# Fitting a Minibinder to a SWIM-Type Domain-Containing Protein

Our starting design is a 66-residue minibinder that lays its second helix across a SWIM-type domain-containing protein. Acidic side chains on that helix meet the target's arginines and a lysine, hydrophobic ones rest on its surface, and a later loop forms backbone hydrogen bonds alongside. Every structure and binding effect here is computed, not measured.

Target sequence: MPKRIQRKRTKGWRMPENTVYVGRPTKWGNPYKVTAGKSCSCRSAGECDHMGLSYQDAVDLFKDRMERLKTLGRLDFDTDDLEGKDLACWCPLDQPCHADILLKLVNPPQGKAEG

Starting binder: PTLTVQEIMDFMGISEDEAEDYANLFEVMLDELGDDVTEDNARERFIEYMRRLRDQGILTNPSFLQ

Predicted complex (target, then binder):
């Protein structure tokens, strides 16, 4: 089963074989950036949103986007390019990640399930 | 070998937000190429890597690679 790989920021980490990086700025990247916990020096009254996107928020938005584009026939990549490959991103494995959405999108269950 | 966000902003002429994404991509290149990338060739190798991804249709906004 293809799986999600967390790319580590440690020196010496190497990309595993049969693995594709799916983060920004690739076309598979999630345009909805996780921003929770970031500090902001903005002091404008009522106009700064420091709550930001959590990992789950960013994934929910990405899932909605992928479902819309698939329904409209407007996915801008060939799912064959990712099918059967492990997908790498920066998200910790204990957090939601857009790569999980991509894994399900490009690796449909074998058998008679219809999309 | 390193390539900072500021260095990427300077030689690519892009915003800090975009440069952060490309700094991450540079690290991905290191993960793939390993010891073949040195301080002396890092920028050149990265430009070549980005051009290959552009030619494969993988990058979302490659026009700066003119």
């Amino acid at each position: 089963m293809p799986k999600r790989i967390q790319r580590k920021r440690t020196k010496g980490w190497r990309m595993p074989e049969n693995t594709v990086y799916v983060g920004r700025p690739t076309k598979w990247g999630n345009p909805y950036k996780v921003t929770a916990g970031k500090s902001c020096s903005c002091r404008s009254a009522g106009e700064c949103d420091h709550m930001g996107l959590s990992y789950q928020d960013a994934v929910d938005l990405f899932k909605d986007r992928m479902e819309r584009l698939k329904t409209l026939g407007r996915l801008d990549f060939d799912t064959d390019d990712l099918e059967g490959k492990d997908l790498a991103c920066w998200c910790p494995l204990d957090q939601p990640c857009h790569a999980d959405i991509l894994l399900k999108l490009v690796n449909p269950p074998q058998g008679k399930a219809e999309g | 070998p390193t390539l900072t966000v500021q260095e990427i902003m300077d030689f690519m002429g892009i915003s800090e937000d975009e440069a952060e994404d490309y700094a991450n991509l540079f690290e991905v290149m290191l993960d793939e190429l390993g010891d073949d990338v040195t301080e002396d060739n890092a920028r050149e190798r990265f430009i070549e890597y980005m051009r290959r991804l552009r030619d494969q249709g993988i990058l979302t906004n490659p026009s700066f690679l003119q």

Each round changes the current lead, the best binder so far, and is compared with it.

## The binding loop and the helices

Q: Arginine 45, with no steady target contact, goes to methionine, and threonine 60, whose backbone bonds to that of target Pro25, to valine. Do you estimate that this strengthens, weakens or preserves binding?

A: Preserves it, by this estimate, so the current lead stays. Val60 keeps the bond, which needs no particular side chain, and adds a contact with target Lys27.

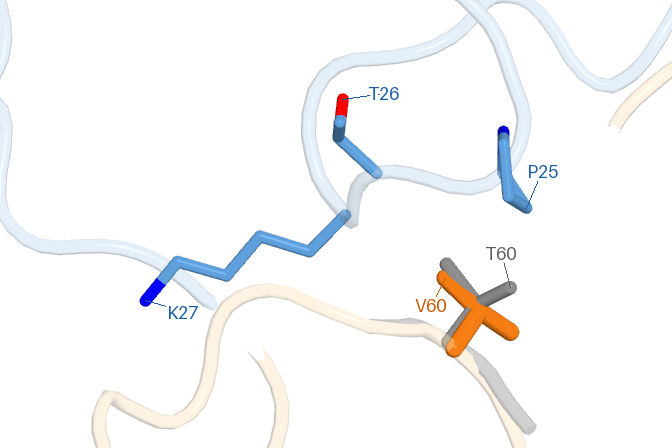
Threonine 60 to valine beside target Pro25, Thr26 and Lys27, with the old side chain gray, the new one orange and target residues blue. Dashes in these pictures mark polar contacts in a single prediction; the description keeps to bonds found in a majority of the models.

Q: Aspartate 17 makes a salt bridge and a backbone hydrogen bond to target Lys33. In what direction, if any, would aspartate 17 to serine, with threonine 60 to valine, move binding?

A: No direction; the prediction stays put, and neither change is kept. Ser17 retains the backbone bond and trades the bridge for another hydrogen bond to Lys33, perhaps a fair exchange.

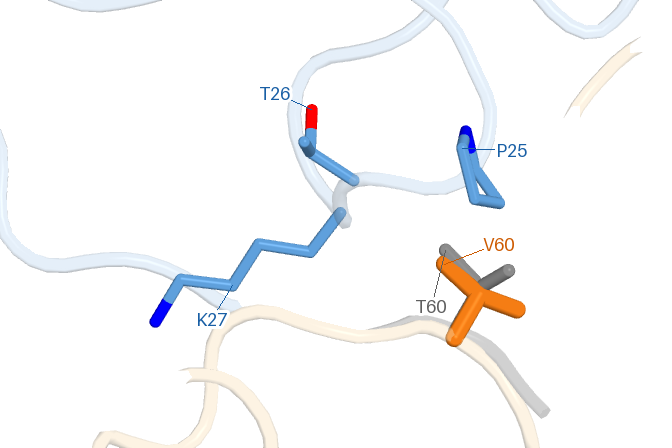
Threonine 60 to valine near target Pro25, Thr26 and Lys27.

Q: Isoleucine 58 rests on target Thr26 and Trp28 and pairs backbones with Lys27. Any binding penalty from isoleucine 58 to phenylalanine?

A: None predicted, and no bonus either, so isoleucine stays. Phe58 keeps the Lys27 bond and Trp28 contact but touches target Asp81 in place of Thr26, suggesting room for a ring but little use for it.

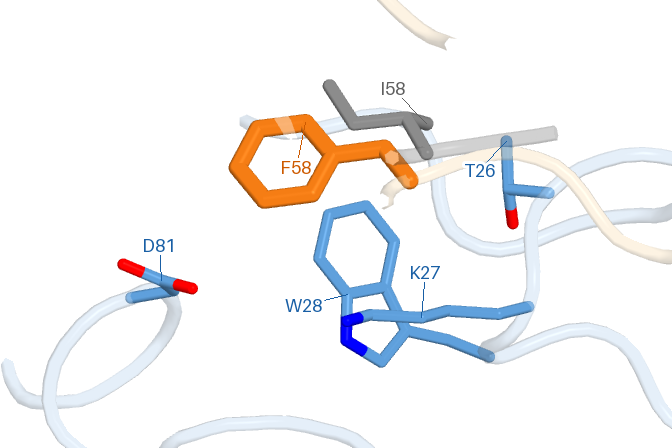
Isoleucine 58 to phenylalanine among target Thr26, Lys27, Trp28 and Asp81.

Q: What is your estimate for threonine 60 to valine alone, at that backbone link to target Pro25?

A: Predicted binding is preserved, and we keep threonine. Seen in isolation, valine's added contact with target Lys27 brings no evident benefit.

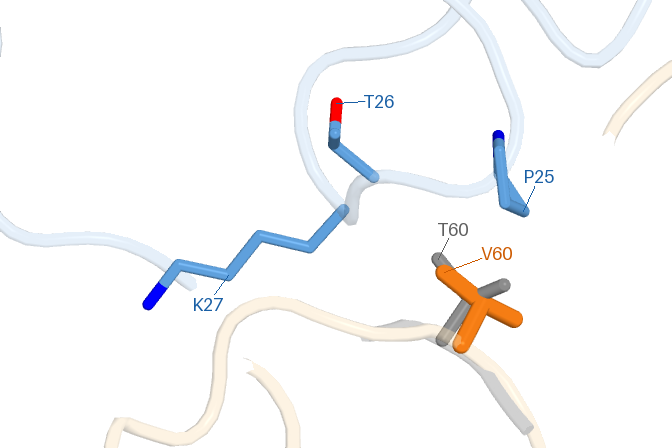
Threonine 60 to valine against target Pro25, Thr26 and Lys27.

Q: Which way, if any, would glutamate 7 to aspartate and alanine 42 to lysine move binding? They sit in the first and third helices, without steady target contacts.

A: Computed binding stays put, as does the current lead. Neither new residue engages the target. Binder Glu27 loses its salt bridge to target Arg9, apparently at little cost.

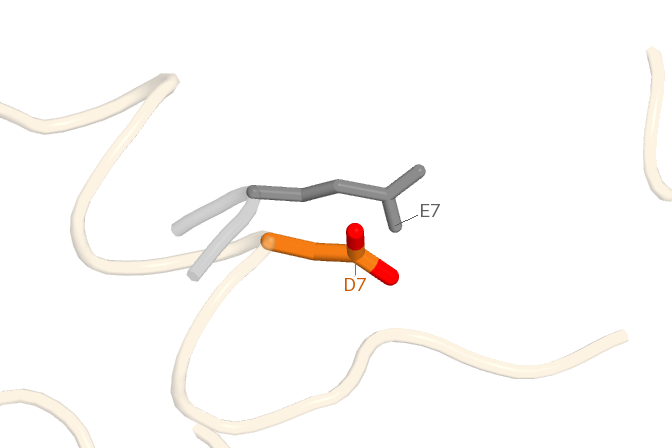
Glutamate 7 to aspartate, with no target residue close enough to draw.

## The second helix and its surroundings

Q: Any penalty from leucine 25 to phenylalanine, glutamate 27 to glycine and leucine 59 to methionine? Both leucines touch target Pro25, and Leu25 also meets target Tyr21. Glu27 bridges to target Arg7 and Arg9 and leans on Trp90.

A: Yes, a predicted penalty, and all three are dropped. Phe25 and Met59 keep their partners, and Phe25 adds target Thr26, but Gly27 retains only a backbone bond to Arg7. Binder Asp21 also leaves Pro25, and binder Asp31 loses its backbone bond to target Met15. Glycine removes a charge and tends to loosen helices, making it a plausible but unproven cause.

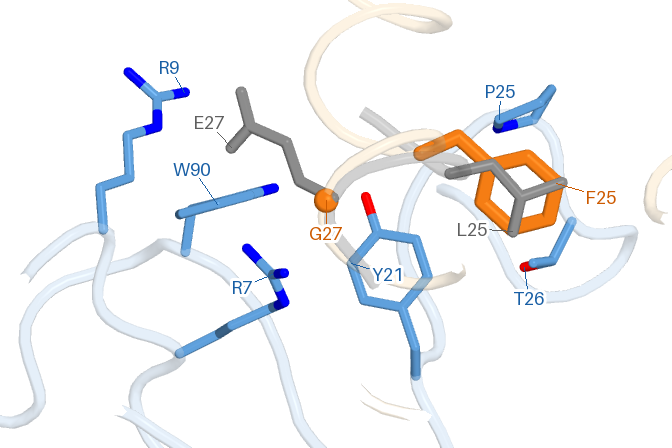
Leucine 25 to phenylalanine and glutamate 27 to glycine, with target Arg7, Arg9, Tyr21, Pro25, Thr26 and Trp90.

Q: Take leucine 3 to methionine, glutamate 7 to aspartate and phenylalanine 11 to methionine, all in or before the first helix and lacking steady target contacts. Is binding strengthened, weakened or preserved?

A: Preserved, by this estimate, and none is adopted. The replacements also stay clear of the interface, which may be why.

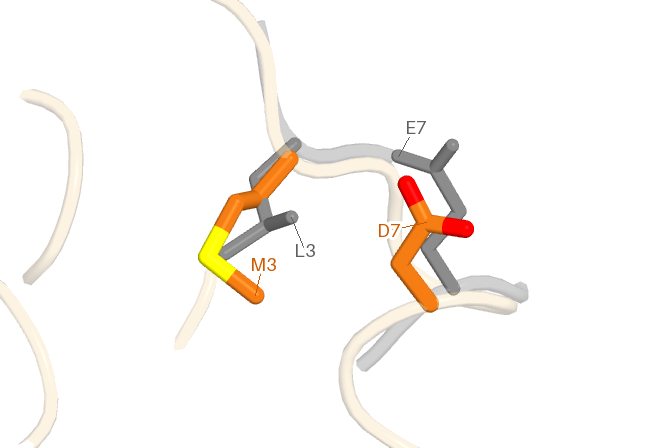
Leucine 3 to methionine and glutamate 7 to aspartate, with no target residue in drawing range.

Q: Aspartate 31 nestles among target Arg7, Trp13, Arg14 and Met15, bridging to Arg7 and pairing backbones with Met15. Leucine 59 touches target Pro25. Where would aspartate 31 to phenylalanine and leucine 59 to aspartate move binding?

A: Far downward in the prediction, so both are discarded. The binder cannot be placed reliably. A ring replaces a charge partner and a charge replaces a hydrophobic contact; either could be responsible.

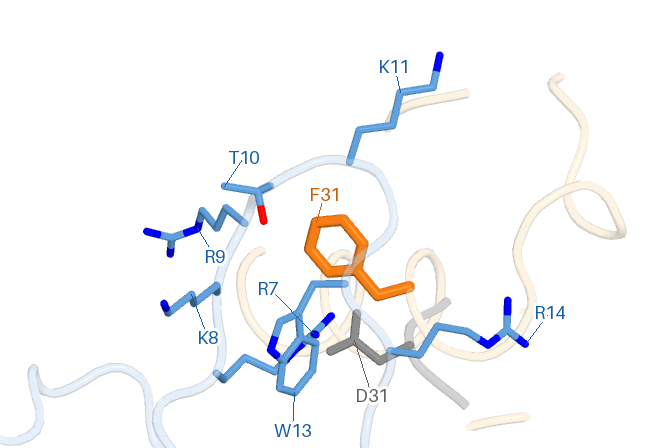
Aspartate 31 to phenylalanine near target Arg7, Arg9, Trp13 and Arg14.

Q: Aspartate 21 lies against target Arg24 and Pro25 and bridges to Arg24 and Lys33. Any penalty from aspartate 21 to tyrosine together with aspartate 31 to tyrosine?

A: Yes, a large predicted one, and the current lead stands. No dependable binding arrangement emerges. Putting bulky rings in place of two acids probably suits this basic surface poorly, though we cannot divide the blame.

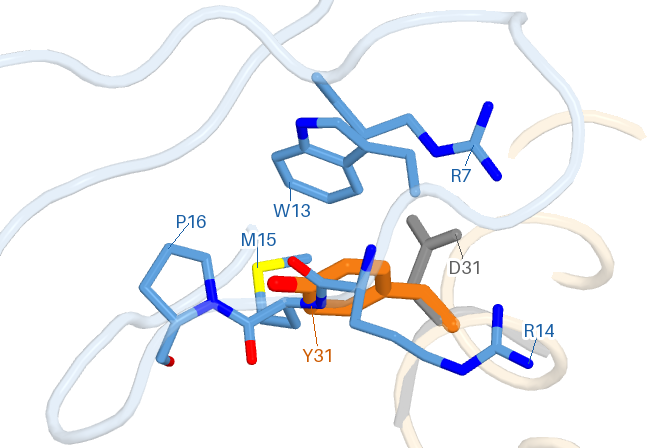
Aspartate 31 to tyrosine, laid onto the earlier pose beside target Arg7, Trp13, Arg14 and Met15.

Q: Back in the loop, would threonine 60 to alanine, at the backbone bond to target Pro25, strengthen, weaken or preserve binding?

A: Preserve it, by this estimate, and threonine remains. The bond survives with threonine, valine and alanine, so the backbone appears to do the work.

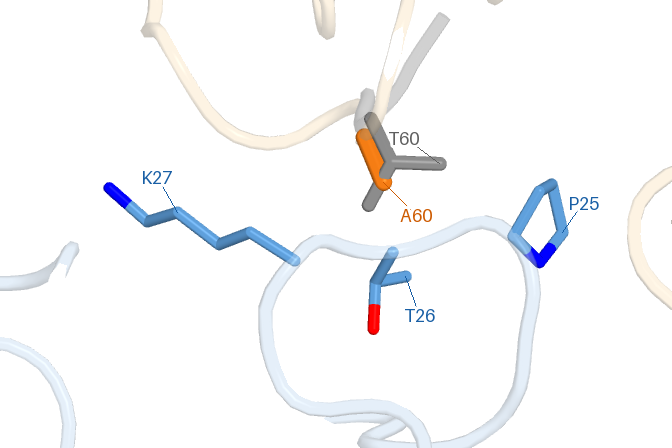
Threonine 60 to alanine beside target Pro25, Thr26 and Lys27.

Q: Aspartate 31, the partner of target Arg7, goes to asparagine, and aspartate 36, a loop residue without a steady target partner, to glutamate. In what direction does binding move, if any?

A: Upward, as modelled, and both enter the current lead. Asn31 gives up the salt bridge but hydrogen-bonds to the backbone of target Trp13 and Met15 while resting on Trp13. A compact amide may suit that exposed backbone, although Glu36 could contribute.

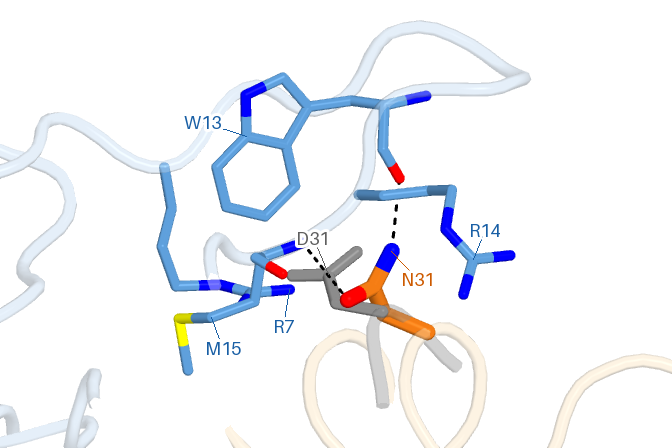
Aspartate 31 to asparagine among target Arg7, Trp13, Arg14 and Met15.

## The patch around target Pro25 and the scaffold behind it

Q: Glutamate 20 has no steady target contact, while tyrosine 22 lies on target Pro25. Any penalty from glutamate 20 to arginine and tyrosine 22 to lysine?

A: Yes, a heavy computed penalty, and neither is kept. The binder's placement becomes uncertain. Added positive charge may repel the target's basic residues, and a ring suited to packing against proline is gone.

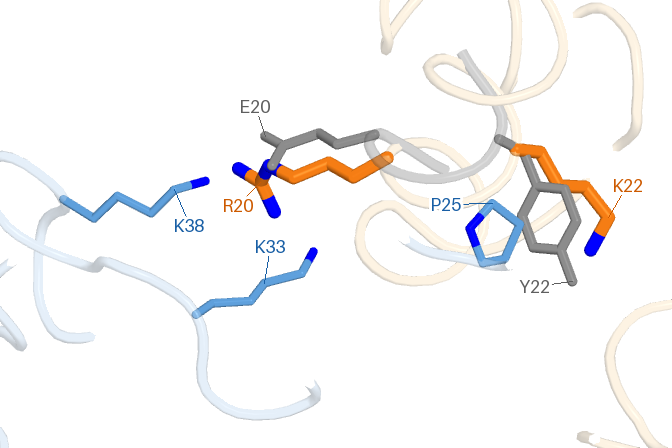
Tyrosine 22 to lysine and glutamate 20 to arginine, laid onto the earlier pose near target Pro25, Lys33 and Lys38.

Q: What do you estimate for alanine 42 to phenylalanine in the third helix and serine 63 to tyrosine in the tail, where neither steadily touches the target?

A: Stronger binding, by this estimate, and both are carried forward. Neither ring makes a lasting target contact, so the contacts do not explain the gain.

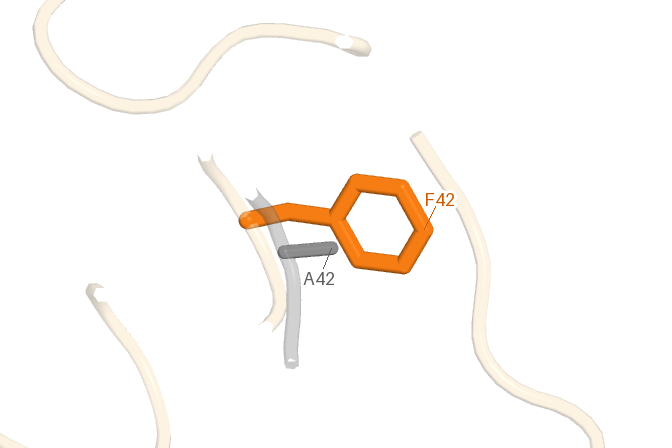
Alanine 42 to phenylalanine, with no target residue near enough to show.

Q: Leucine 25 covers target Tyr21 and Pro25, and isoleucine 58 lies along target Thr26, Lys27 and Trp28. Which way, if any, would changing both to tyrosine move binding?

A: Steeply downward in the model, and both are dropped. There is no trustworthy pose to inspect. Since position 58 tolerated phenylalanine, ring size there seems an insufficient explanation; crowding at 25 or burial of either hydroxyl might matter.

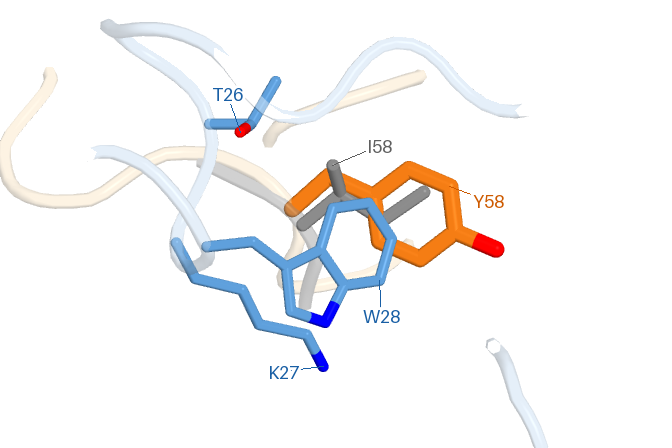
Isoleucine 58 to tyrosine beside target Thr26, Lys27 and Trp28.

Q: Any penalty from methionine 12 to leucine, at a first-helix position without steady target contact?

A: None; it is a predicted bonus, and Leu12 joins the current lead. This change alone earns the credit, yet it gains no target contact. It may steady the binder's fold, but that is conjecture.

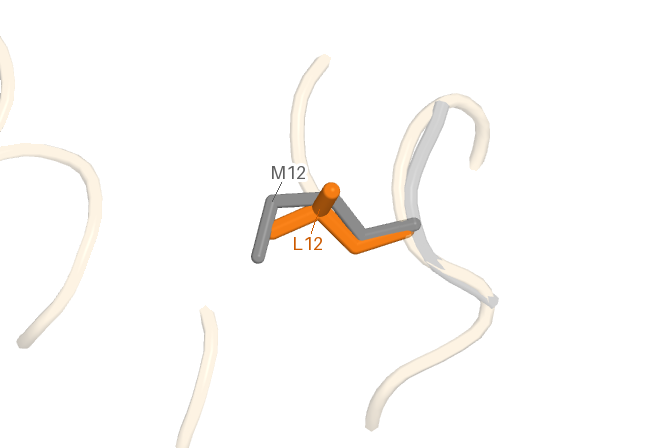
Methionine 12 to leucine, with no target residue close enough to draw.

## Around target Arg9, Trp13 and Trp90

Q: Tyrosine 22 rests on target Pro25, and glutamate 27 now touches only target Trp90. Would tyrosine 22 to isoleucine with glutamate 27 to alanine strengthen, weaken or preserve binding?

A: Weaken it greatly, by this estimate, so neither stays. Ala27 still meets Trp90, but Ile22 hardly reaches Pro25. Lost ring packing is a likely cause, though removing an acid near the target's arginines may also hurt.

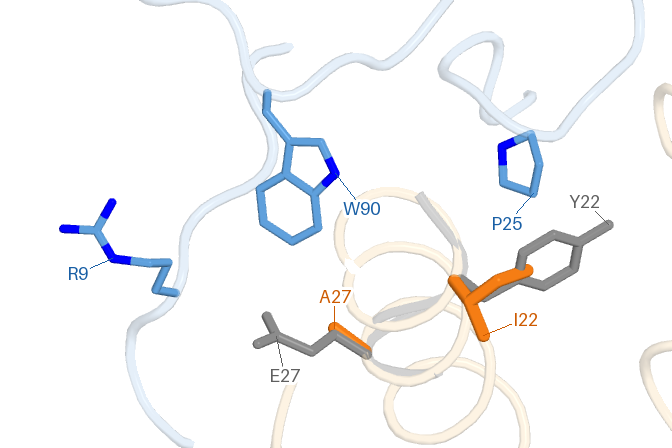
Glutamate 27 to alanine and tyrosine 22 to isoleucine, with target Arg9, Pro25 and Trp90.

Q: Where would phenylalanine 11 to leucine, aspartate 17 to serine and glutamate 27 to aspartate move binding? Phe11 has no steady target partner, Asp17 bridges to target Lys33, and Glu27 touches target Trp90.

A: Upward, the prediction says, and all three are adopted. Asp27 keeps Trp90 and bridges to target Arg9, Ser17 hydrogen-bonds to Lys33, and Leu11 stays off the interface. The shorter acid may position its charge better, but losing an Arg9 bridge cost little earlier, so credit remains unsettled.

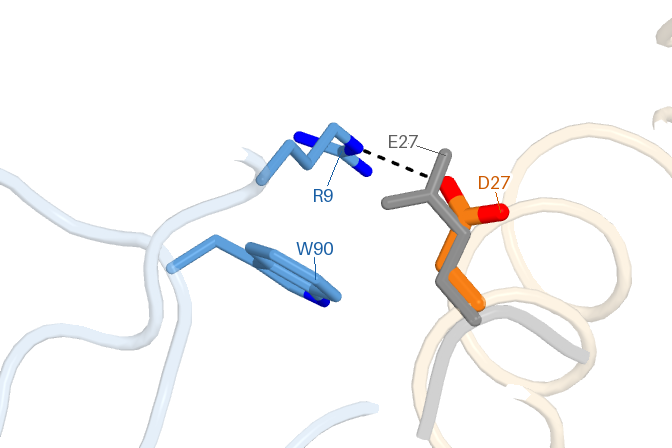
Glutamate 27 to aspartate beside target Arg9 and Trp90.

Q: Asparagine 31 bonds to the backbone of target Trp13 and Met15. Any penalty from asparagine 31 to glutamine?

A: Yes, a modelled penalty, so asparagine stays. Gln31 still touches Trp13, but its hydrogen bonds shift to target Arg7 and the Lys8 backbone, while binder Val28 gains contact with target Trp90. One extra carbon seems to carry the amide past its better partners.

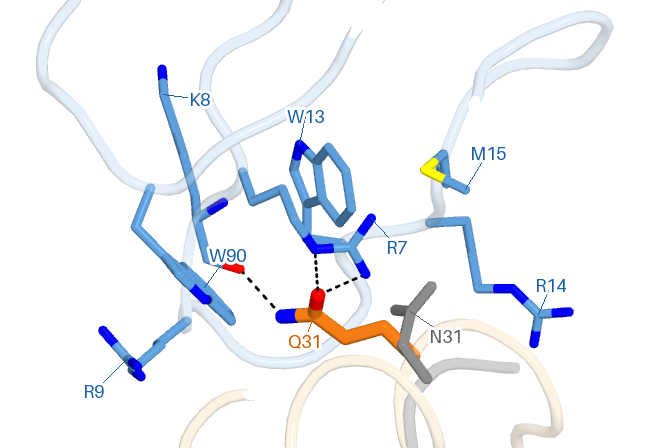
Asparagine 31 to glutamine among target Arg7, Lys8, Trp13 and Met15.

Q: Serine 17 bonds to target Lys33, aspartate 27 engages target Arg9 and Trp90, and valine 28 touches target Arg7 and Tyr21. What is your estimate for serine 17 to alanine, aspartate 27 to proline and valine 28 to isoleucine?

A: Much weaker predicted binding, and none is kept. Ala17 only grazes Lys33, Pro27 keeps Trp90 without the salt bridge, and Ile28 adds Trp90. Binder Asn24 trades its bond to Arg9 for the backbone of target Arg24, and binder Asp21 leaves target Pro25. Proline may distort the helix, compounding the lost polar contacts, but its share is not isolated.

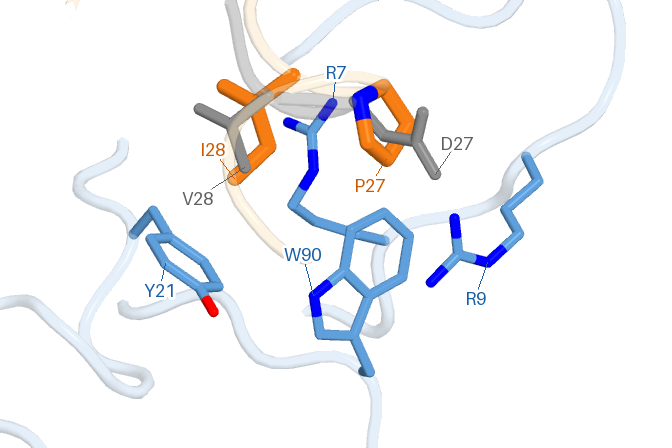
Valine 28 to isoleucine and aspartate 27 to proline near target Arg7, Arg9, Tyr21 and Trp90.

## The whole interface

The best design carries Leu11, Leu12, Ser17, Asp27, Asn31, Glu36, Phe42 and Tyr63. It is predicted to bind far better than the start, with a confidently modelled interface.

Final binder: PTLTVQEIMDLLGISESEAEDYANLFDVMLNELGDEVTEDNFRERFIEYMRRLRDQGILTNPYFLQ

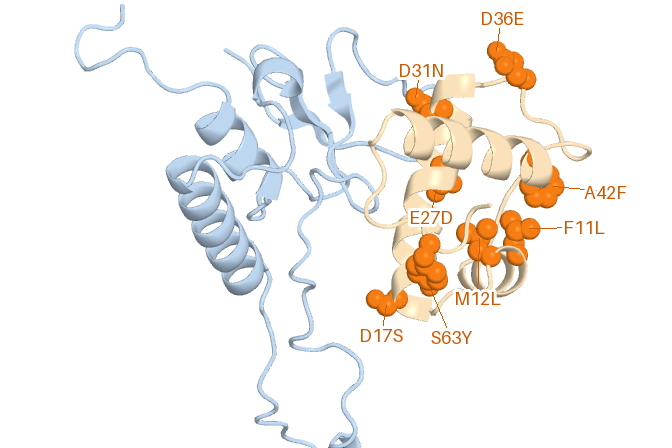
The final complex, with the target pale blue, the binder pale orange and side chains that differ from the start as orange spheres.

The predictions favor a helix that meets this basic target with short acidic and polar side chains. Binder Asp21 pairs with target Arg24 and Lys33, while binder Asn24 and Asp27 engage target Arg9 and Trp90. Position 17 accepts serine or aspartate, and position 31 does best with asparagine, bonded to the backbone of target Trp13 and Met15.

They also favor a hydrophobic center, with binder Tyr22, Leu25 and Leu59 around target Pro25, and binder Val28 on target Tyr21. The binder loop from Gly57 to Thr60 supplies backbone bonds and allows some variety at 58 and 60. Positions outside the interface deserve attention too, as Leu12 shows.

The predictions argue against lengthening position 31 to glutamine. Less certainly, because these changes came in combination, they disfavor rings at 21, 25 or 31, losing the ring at 22, positive charge at 20 and 22, an acid at 59, and glycine, alanine or proline at 27.